# Editing a minibinder against a Trm112 family protein

The target is a Trm112 family protein from a Gammaproteobacteria bacterium.

Target sequence: MDKKLLSILCCPVTHKGLSLARSSVLSSVNTAIEAGELLNRDGAVVTEKLKEALVTDDGKTLYPINDGIPVLLEGEACALDQLR

Starting binder sequence: GKEEEKLFEEAVKLLEILVAGQEKEVRKKLKELIEAVKSGDLKKALKSYKKAKKFEKEDPNLRRLMKLVIKINAKKGNRPEFLKIIIEDLEEAQ

The predicted pose of the binder on its target:
């Protein structure tokens, strides 16, 4: 993902900052995806593992990045409290 | 340059994703604006911008990305005086 784009983007819900998900967060998310246990906010099961993602600055919400382009839509976001 | 062209293309792709998530009427107006900016049709871009300006407040990413795309396109010499008006209006809304 281009860092100049990241610097101007915000969470579409809270309007606060975003950062790239750390590898530990991606591993936890991908484990849940493999188990069929991760739901997005539309209620759909996420089926494709993520190479990149954005996380809100409060650490609670993840937005997937597909082919270098962040999917900054509320319904595609995942609440990270699903990970235990 | 080559860096700016890549940034323009990525910003347009993200704009199109965000536009697809909008209501049908809003989506149509924003697509018209994006096409007018890409084509350099300055009269159509201003007309489309006036129609779409109302909807930018709902998602700051739409306004921020549109500003970026217009700024990059204005550097290509596409009647910069006319696009300057749109760019200045977008900057004052920050």
């Amino acid at each position: 993902m281009d860092k100049k784009l990241l610097s101007i983007l915000c969470c579409p819900v809270t309007h606060k900052g975003l950062s790239l998900a750390r590898s530990s967060v991606l591993s936890s998310v991908n484990t849940a995806i493999e188990a069929g246990e991760l739901l997005n906010r539309d209620g759909a099961v996420v089926t494709e593992k993520l190479k990149e993602a954005l996380v809100t600055d409060d650490g609670k919400t993840l937005y997937p990045i597909n082919d270098g382009i962040p999917v900054l839509l509320e319904g595609e976001a995942c609440a990270l409290d699903q990970l235990r | 340059g080559k860096e700016e062209e890549k940034l323009f293309e990525e910003a347009v792709k993200l704009l199109e994703i965000l536009v697809a998530g909008q209501e049908k009427e809003v989506r149509k107006k924003l697509k018209e604006l994006i096409e007018a900016v890409k084509s350099g049709d300055l009269k159509k871009a201003l007309k489309s911008y006036k129609k779409a300006k109302k909807f930018e407040k709902e998602d700051p990413n739409l306004r921020r990305l549109m500003k970026l795309v217009i700024k990059i396109n204005a550097k290509k010499g596409n009647r910069p005086e006319f696009l300057k008006i749109i760019i200045e209006d977008l900057e004052e809304a920050q």

Everything said here about structures and binding outcomes comes from computational prediction, not from measurement.

## Step 1: Glutamate 10 to aspartate, proline 60 to phenylalanine

Problem: What happens with a shorter acid in the binder's first helix and an aromatic ring in its fourth?

Solution: The pair is expected to make little difference. Like the glutamate, Asp10 rests against target Ile69, near the like charge of target Asp2. Phe60 takes over proline's contacts with target Cys10 and His15. The starting design remains the template, the best design so far and the base for further edits.

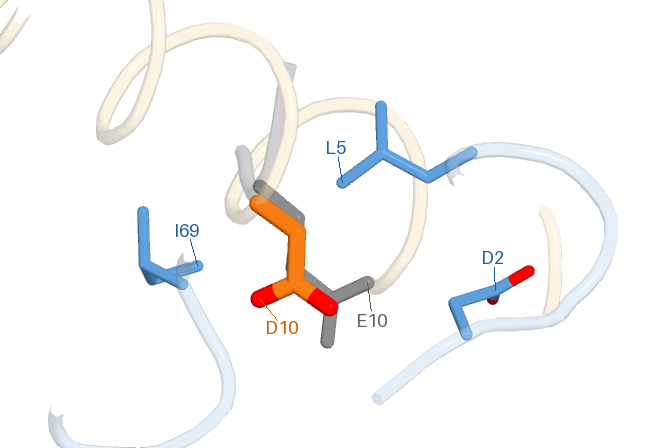
Glutamate 10 to aspartate near target Asp2, Leu5 and Ile69, with the old side chain gray, the new one orange and target residues blue. The close-ups each come from a single predicted structure, whose polar contacts are dashed; the text goes by what most predictions agree on, which may be fewer bonds.

## Step 2: Leucine 14 to threonine

Problem: How does a smaller, more polar residue fare in the first helix?

Solution: This edit is expected to help, and Thr14 joins the template. Leu14 touches target Leu9, Ile69 and Pro70, whereas threonine keeps only Pro70. However, binder Glu10 gains a hydrogen bond to the backbone of target Asp2, and binder Ile17 reaches target Val71. The smaller side chain may let the helix settle more favorably.

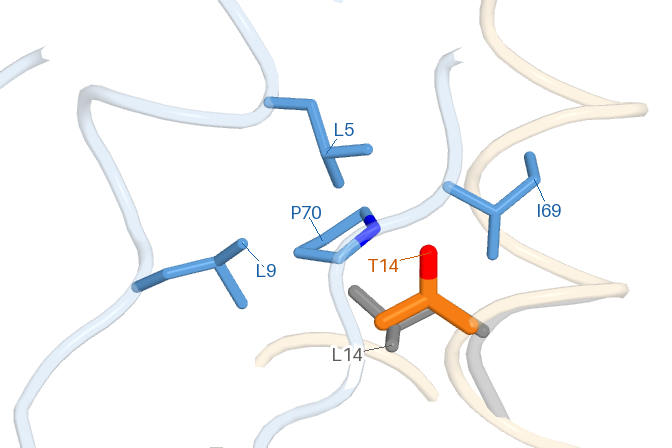
Leucine 14 to threonine, with target Leu5, Leu9, Ile69 and Pro70.

## Step 3: Glutamate 10 to glycine, glycine 21 to leucine

Problem: What if the first helix loses one side chain and gains another?

Solution: The exchange is expected to hurt and is dropped. Gly10 gives up the contacts with target Asp2 and Ile69 and only grazes target Leu5. Leu21 newly meets target Leu73, but binder Ile17 loses target Val71 and Leu73, and binder Arg64 stops packing against target Ile8. Either edit could be responsible.

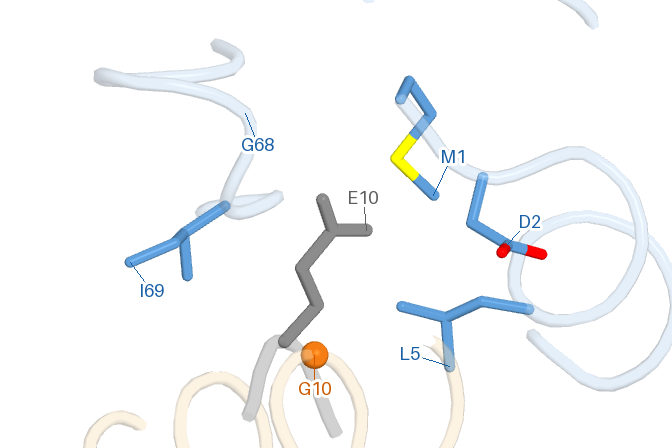
Glutamate 10 to glycine, with target residues including Asp2, Leu5 and Ile69.

## Step 4: Isoleucine 17 to leucine, leucine 65 to phenylalanine

Problem: What comes of reshaping hydrophobic side chains in the first and fourth helices?

Solution: Together, these edits are expected to hurt badly, and neither is kept. In the template, Ile17 lies against target Val71 and Leu73, and Leu65 against target Leu9. The variant cannot be placed reliably on the target, suggesting that shape matters at one or both positions.

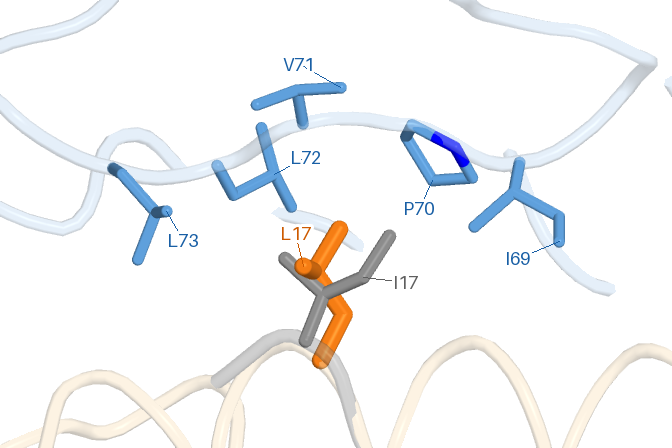
Isoleucine 17 to leucine, beside target Ile69 through Leu73.

## Step 5: Glutamate 10 to leucine

Problem: Does it matter if this first-helix acid becomes hydrophobic?

Solution: Predicted binding stays about level, so the template keeps Glu10. Leucine sits against target Asp2 and Ile69. It removes the like-charge pairing with Asp2 but also the hydrogen bond to that residue's backbone, and binder Leu7 loses its Asp2 contact. The gains and losses may cancel.

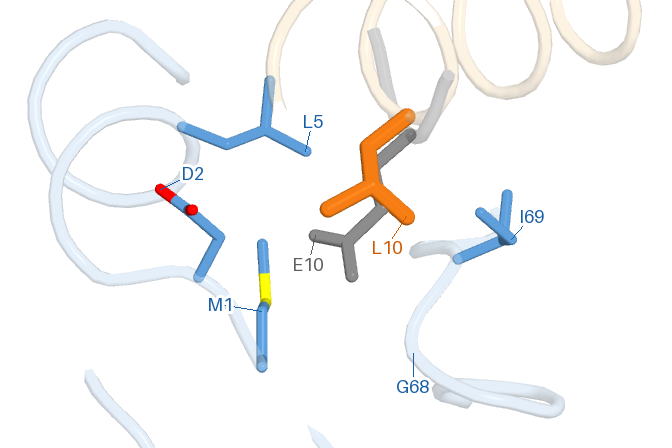
Glutamate 10 to leucine, with target residues including Asp2, Leu5 and Ile69.

## Step 6: Glutamate 58 to asparagine, valine 69 to alanine

Problem: What follows from removing a charge in the binder's third helix and trimming a side chain in its fourth?

Solution: The combination is expected to help greatly, and both edits enter the template. The contacts do not explain why. Binder residue 58 only brushes target Pro12 and His15 before and after, and binder residue 69 has no stable target contact in either form. Binder Glu10 even loses its hydrogen bond to target Asp2.

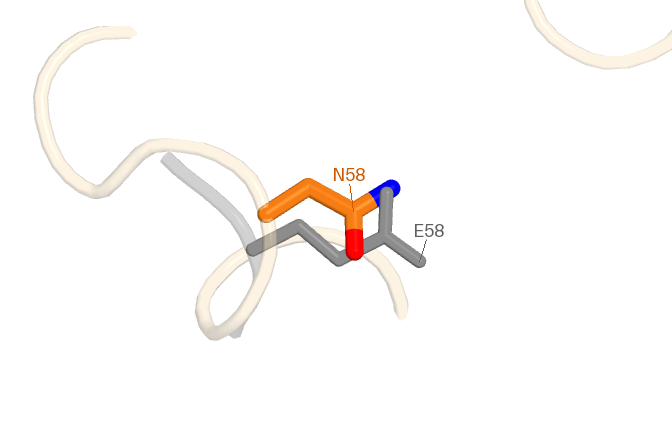
Glutamate 58 to asparagine, with no target residue near enough to draw.

## Step 7: Lysine 13 to arginine

Problem: How does a different positive side chain do in the first helix?

Solution: No real change is expected, and Lys13 stays. Both residues lean on target Ile69, probably through the hydrocarbon stretch that each carries below its charged tip.

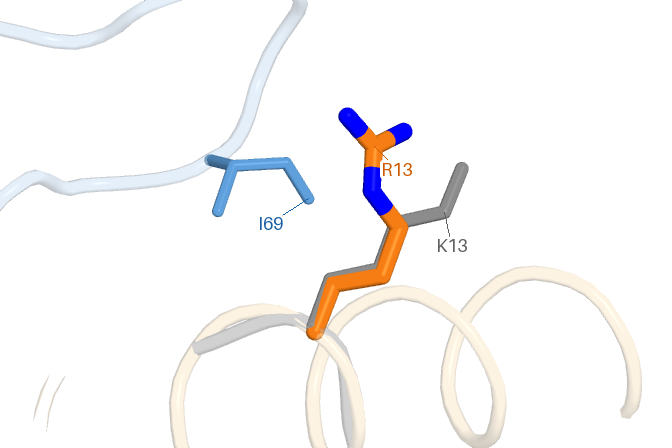
Lysine 13 to arginine, beside target Ile69.

## Step 8: Leucine 33 to valine, lysine 71 to glycine

Problem: What is the effect of smaller residues in the binder's second and fourth helices?

Solution: They are expected to hurt severely, so the template stands. Neither position holds a steady contact with the target, before or after. Valine and glycine both favor helices less than the residues they replace, so the cost may lie in the binder's own fold.

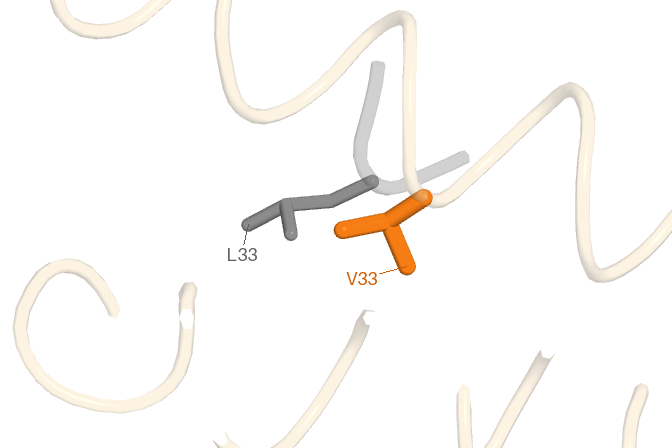
Leucine 33 to valine, with no target residue close enough to show.

## Step 9: Proline 60 to valine

Problem: What if a branched side chain replaces the ring at the start of the fourth helix?

Solution: Valine is expected to hurt a great deal and is not kept. It touches target Cys10 and His15 as proline does, but binder Arg64 loses Cys10. New contacts, from binder Glu10 to target Asp2 and binder Ile17 to target Ile69, evidently do not compensate. Since phenylalanine is tolerated in step 1's pair, the trouble may be valine's branching next to the backbone.

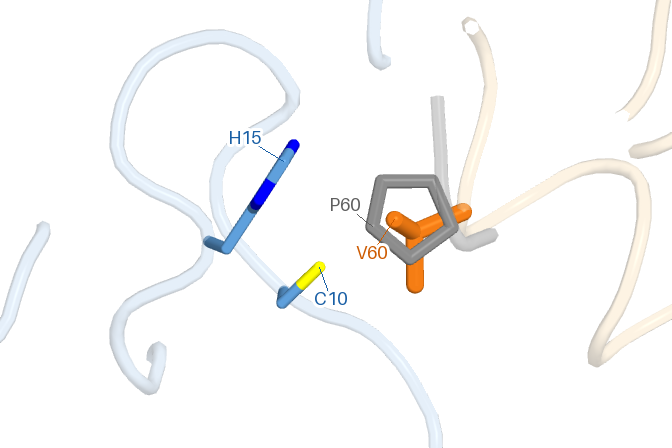
Proline 60 to valine, with target Cys10 and His15.

## Step 10: Arginine 64 to leucine

Problem: How does the fourth helix respond to trading a positive side chain for a hydrophobic one?

Solution: The trade is expected to be roughly neutral, and Arg64 remains. Arginine contacts target Ile8 and Cys10 and hydrogen bonds to the Ile8 backbone. Leucine retains only the packing on Ile8, which suggests that this hydrogen bond is dispensable.

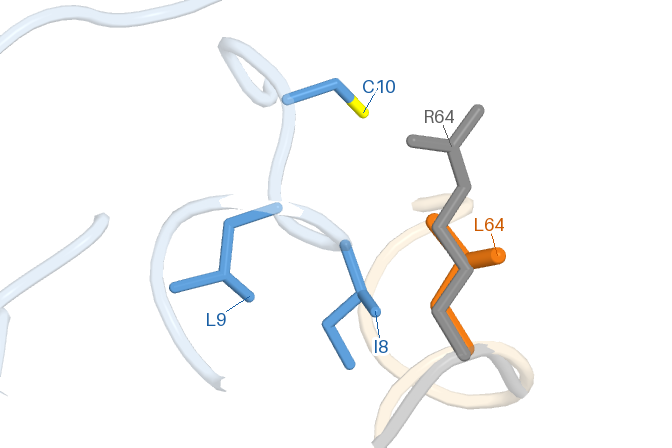
Arginine 64 to leucine, with target Ile8, Leu9 and Cys10.

## Step 11: Leucine 7 to glutamine, leucine 18 to phenylalanine

Problem: What happens when one first-helix leucine turns polar and another aromatic?

Solution: These edits are expected to hurt sharply and are discarded. The template's Leu7 meets target Asp2 and Lys4, and its Leu18 meets target Leu72, while the variant has no dependable predicted binding arrangement. Added polarity, added bulk or both could be the cause.

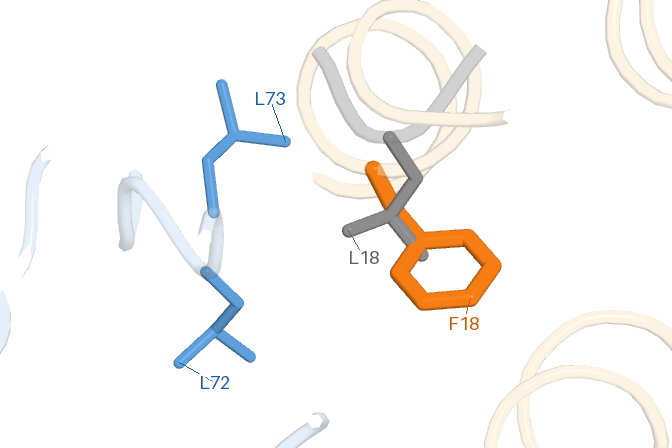
Leucine 18 to phenylalanine near target Leu72 and Leu73, with the variant laid onto the earlier design's pose.

## Step 12: Glutamate 10 to aspartate, lysine 54 to proline

Problem: How does the shorter first-helix acid fare alongside a proline in the third helix?

Solution: This pairing is expected to help, and both edits carry forward. Asp10 keeps the contact with target Ile69 and no longer sits close to the negative charge of target Asp2. Binder residue 54 has no lasting target contact either way. Reduced repulsion may contribute, but aspartate brings neither that separation nor a gain in step 1, so it cannot be credited alone.

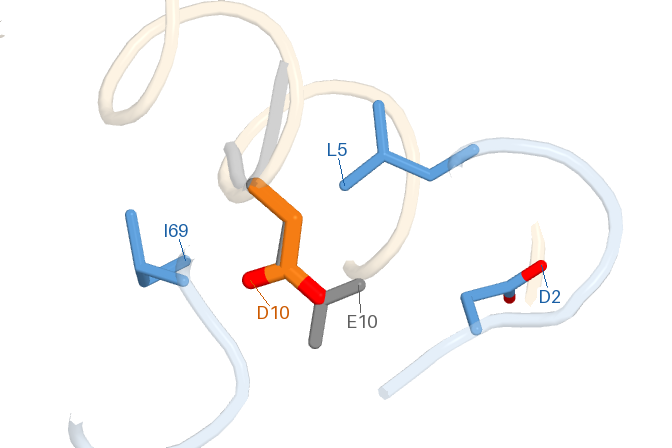
Glutamate 10 to aspartate, with target Asp2, Leu5 and Ile69.

## Step 13: Glycine 21 to alanine

Problem: What does one extra methyl group do at the end of the first helix?

Solution: It is expected to hurt substantially, so Gly21 stays. Glycine only skims target Leu73, while alanine presses against it. Meanwhile binder Asp59 loses target Pro12, and binder Asp10 is again close to target Asp2. A side chain here may nudge the binder out of position, which would also fit the contacts lost in step 3.

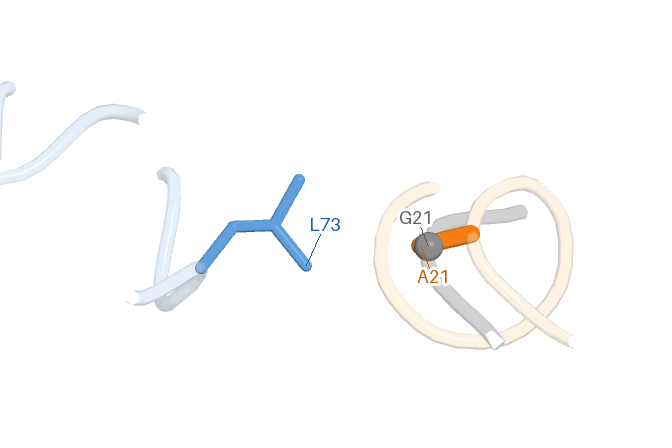
Glycine 21 to alanine, beside target Leu73.

## Step 14: Asparagine 61 to aspartate

Problem: What if a fourth-helix amide becomes an acid of similar size?

Solution: The acid is expected to hurt badly and is left out. Asn61 nestles against target Leu9 and Cys10 and hydrogen bonds to the Cys10 backbone. With aspartate, the binder's placement becomes uncertain. Aspartate lacks asparagine's hydrogen bond donor and is costly to bury, and either could explain the loss.

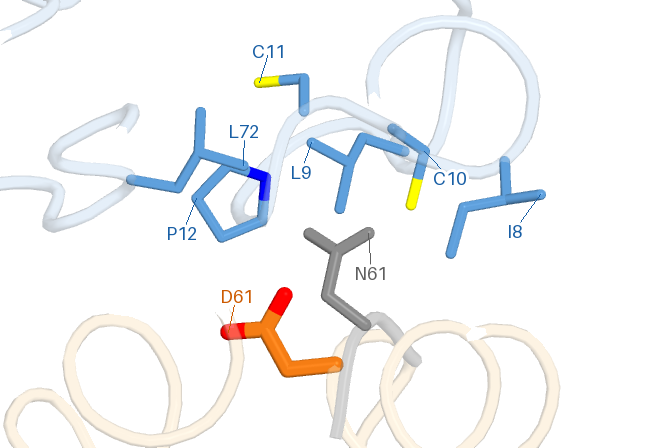
Asparagine 61 to aspartate near target Ile8 through Pro12 and Leu72, with the variant overlaid on the earlier design's pose.

## Step 15: Aspartate 10 to leucine, lysine 71 to glycine

Problem: How do leucine in the binder's first helix and glycine in its fourth work together?

Solution: They are expected to hurt, and the template is unchanged. Asp10 rests on target Ile69, whereas Leu10 makes only glancing contact with target Asp2, Leu5, Gly68 and Ile69. Binder residue 71 has no steady target partner in either design. Leucine's neutral result in step 5 casts suspicion on glycine, although the template there is different.

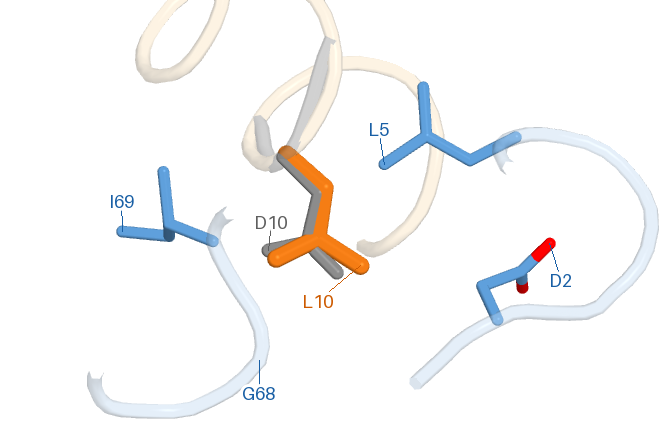
Aspartate 10 to leucine, with target Asp2, Leu5, Gly68 and Ile69.

## Step 16: Lysine 13 to glutamate, alanine 69 to valine

Problem: What results from reversing a charge in the binder's first helix and restoring valine in its fourth?

Solution: Doing both is expected to hurt greatly, so neither is adopted. The contacts offer no explanation: Glu13 still touches target Ile69, and binder residue 69 still lacks a stable target contact. Valine may undo part of step 6's gain, or the charge reversal may be costly.

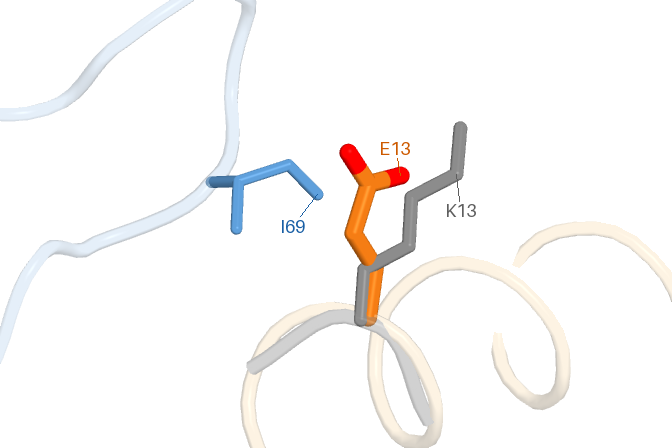
Lysine 13 to glutamate, beside target Ile69.

## Step 17: Glutamine 22 to glutamate, lysine 71 to glycine

Problem: What about an acid in the loop after the binder's first helix, paired with glycine in its fourth?

Solution: This pair is expected to hurt severely and is set aside. Neither position steadily engages the target before or after, yet the binder shifts on the target. All three variants carrying Gly71 lose ground, hinting at a weakened helix, but that edit is never tested alone.

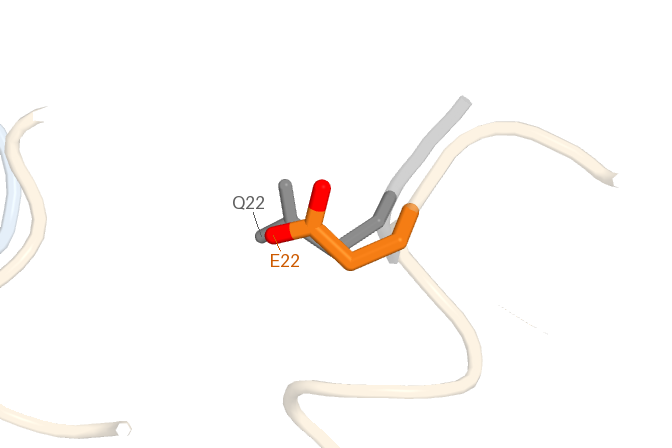
Glutamine 22 to glutamate, with no target residue near enough to draw.

## The final design

The best design is the template from step 12, with a confidently modelled interface and far better predicted binding than the start. It carries leucine 14 to threonine, glutamate 58 to asparagine, valine 69 to alanine, glutamate 10 to aspartate and lysine 54 to proline.

Final binder sequence: GKEEEKLFEDAVKTLEILVAGQEKEVRKKLKELIEAVKSGDLKKALKSYKKAKPFEKNDPNLRRLMKLAIKINAKKGNRPEFLKIIIEDLEEAQ

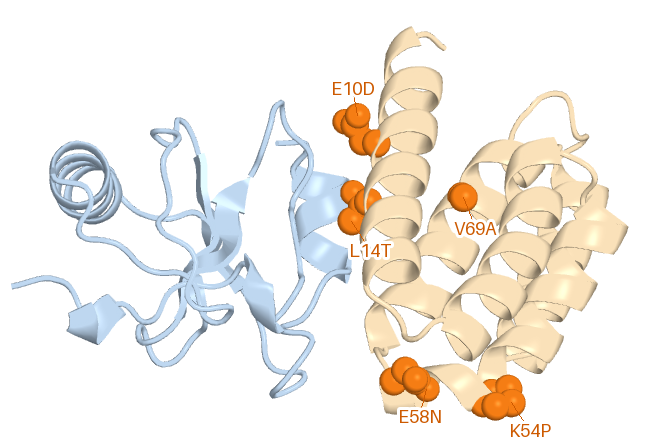
The final complex, with the target pale blue, the binder pale orange and side chains that differ from the start as orange spheres.

## What this target wants from a binder

The predictions favor two helices covering a largely hydrophobic surface. In the binder's first helix, aliphatic Leu7 meets target Asp2, Lys4 and Leu5, while Ile17 and Leu18 cover target Val71 through Leu73. Small Thr14 is preferred over leucine beside target Pro70. Next to target Ile69 there is more freedom: binder position 10 accepts either acid, or leucine in an earlier template, and position 13 accepts lysine or arginine.

In the fourth helix, the predictions favor neutral Asn61, hydrogen bonded to the backbone of target Cys10. Binder Pro60 covers target Cys10 and His15, with the neighboring loop's Asp59 against target Pro12. Binder Leu65 and Leu68 supply hydrophobic contact with target Leu9 and Ile8, and position 64 can be arginine or leucine.

The clearest things to avoid are alanine at binder position 21, valine at 60 and aspartate at 61, each expected to hurt greatly on its own. Paired edits also argue, less directly, against phenylalanine at 18 or 65 and glycine at 71. Even residues with little or no target contact deserve care, since editing them can bring large changes in predicted binding.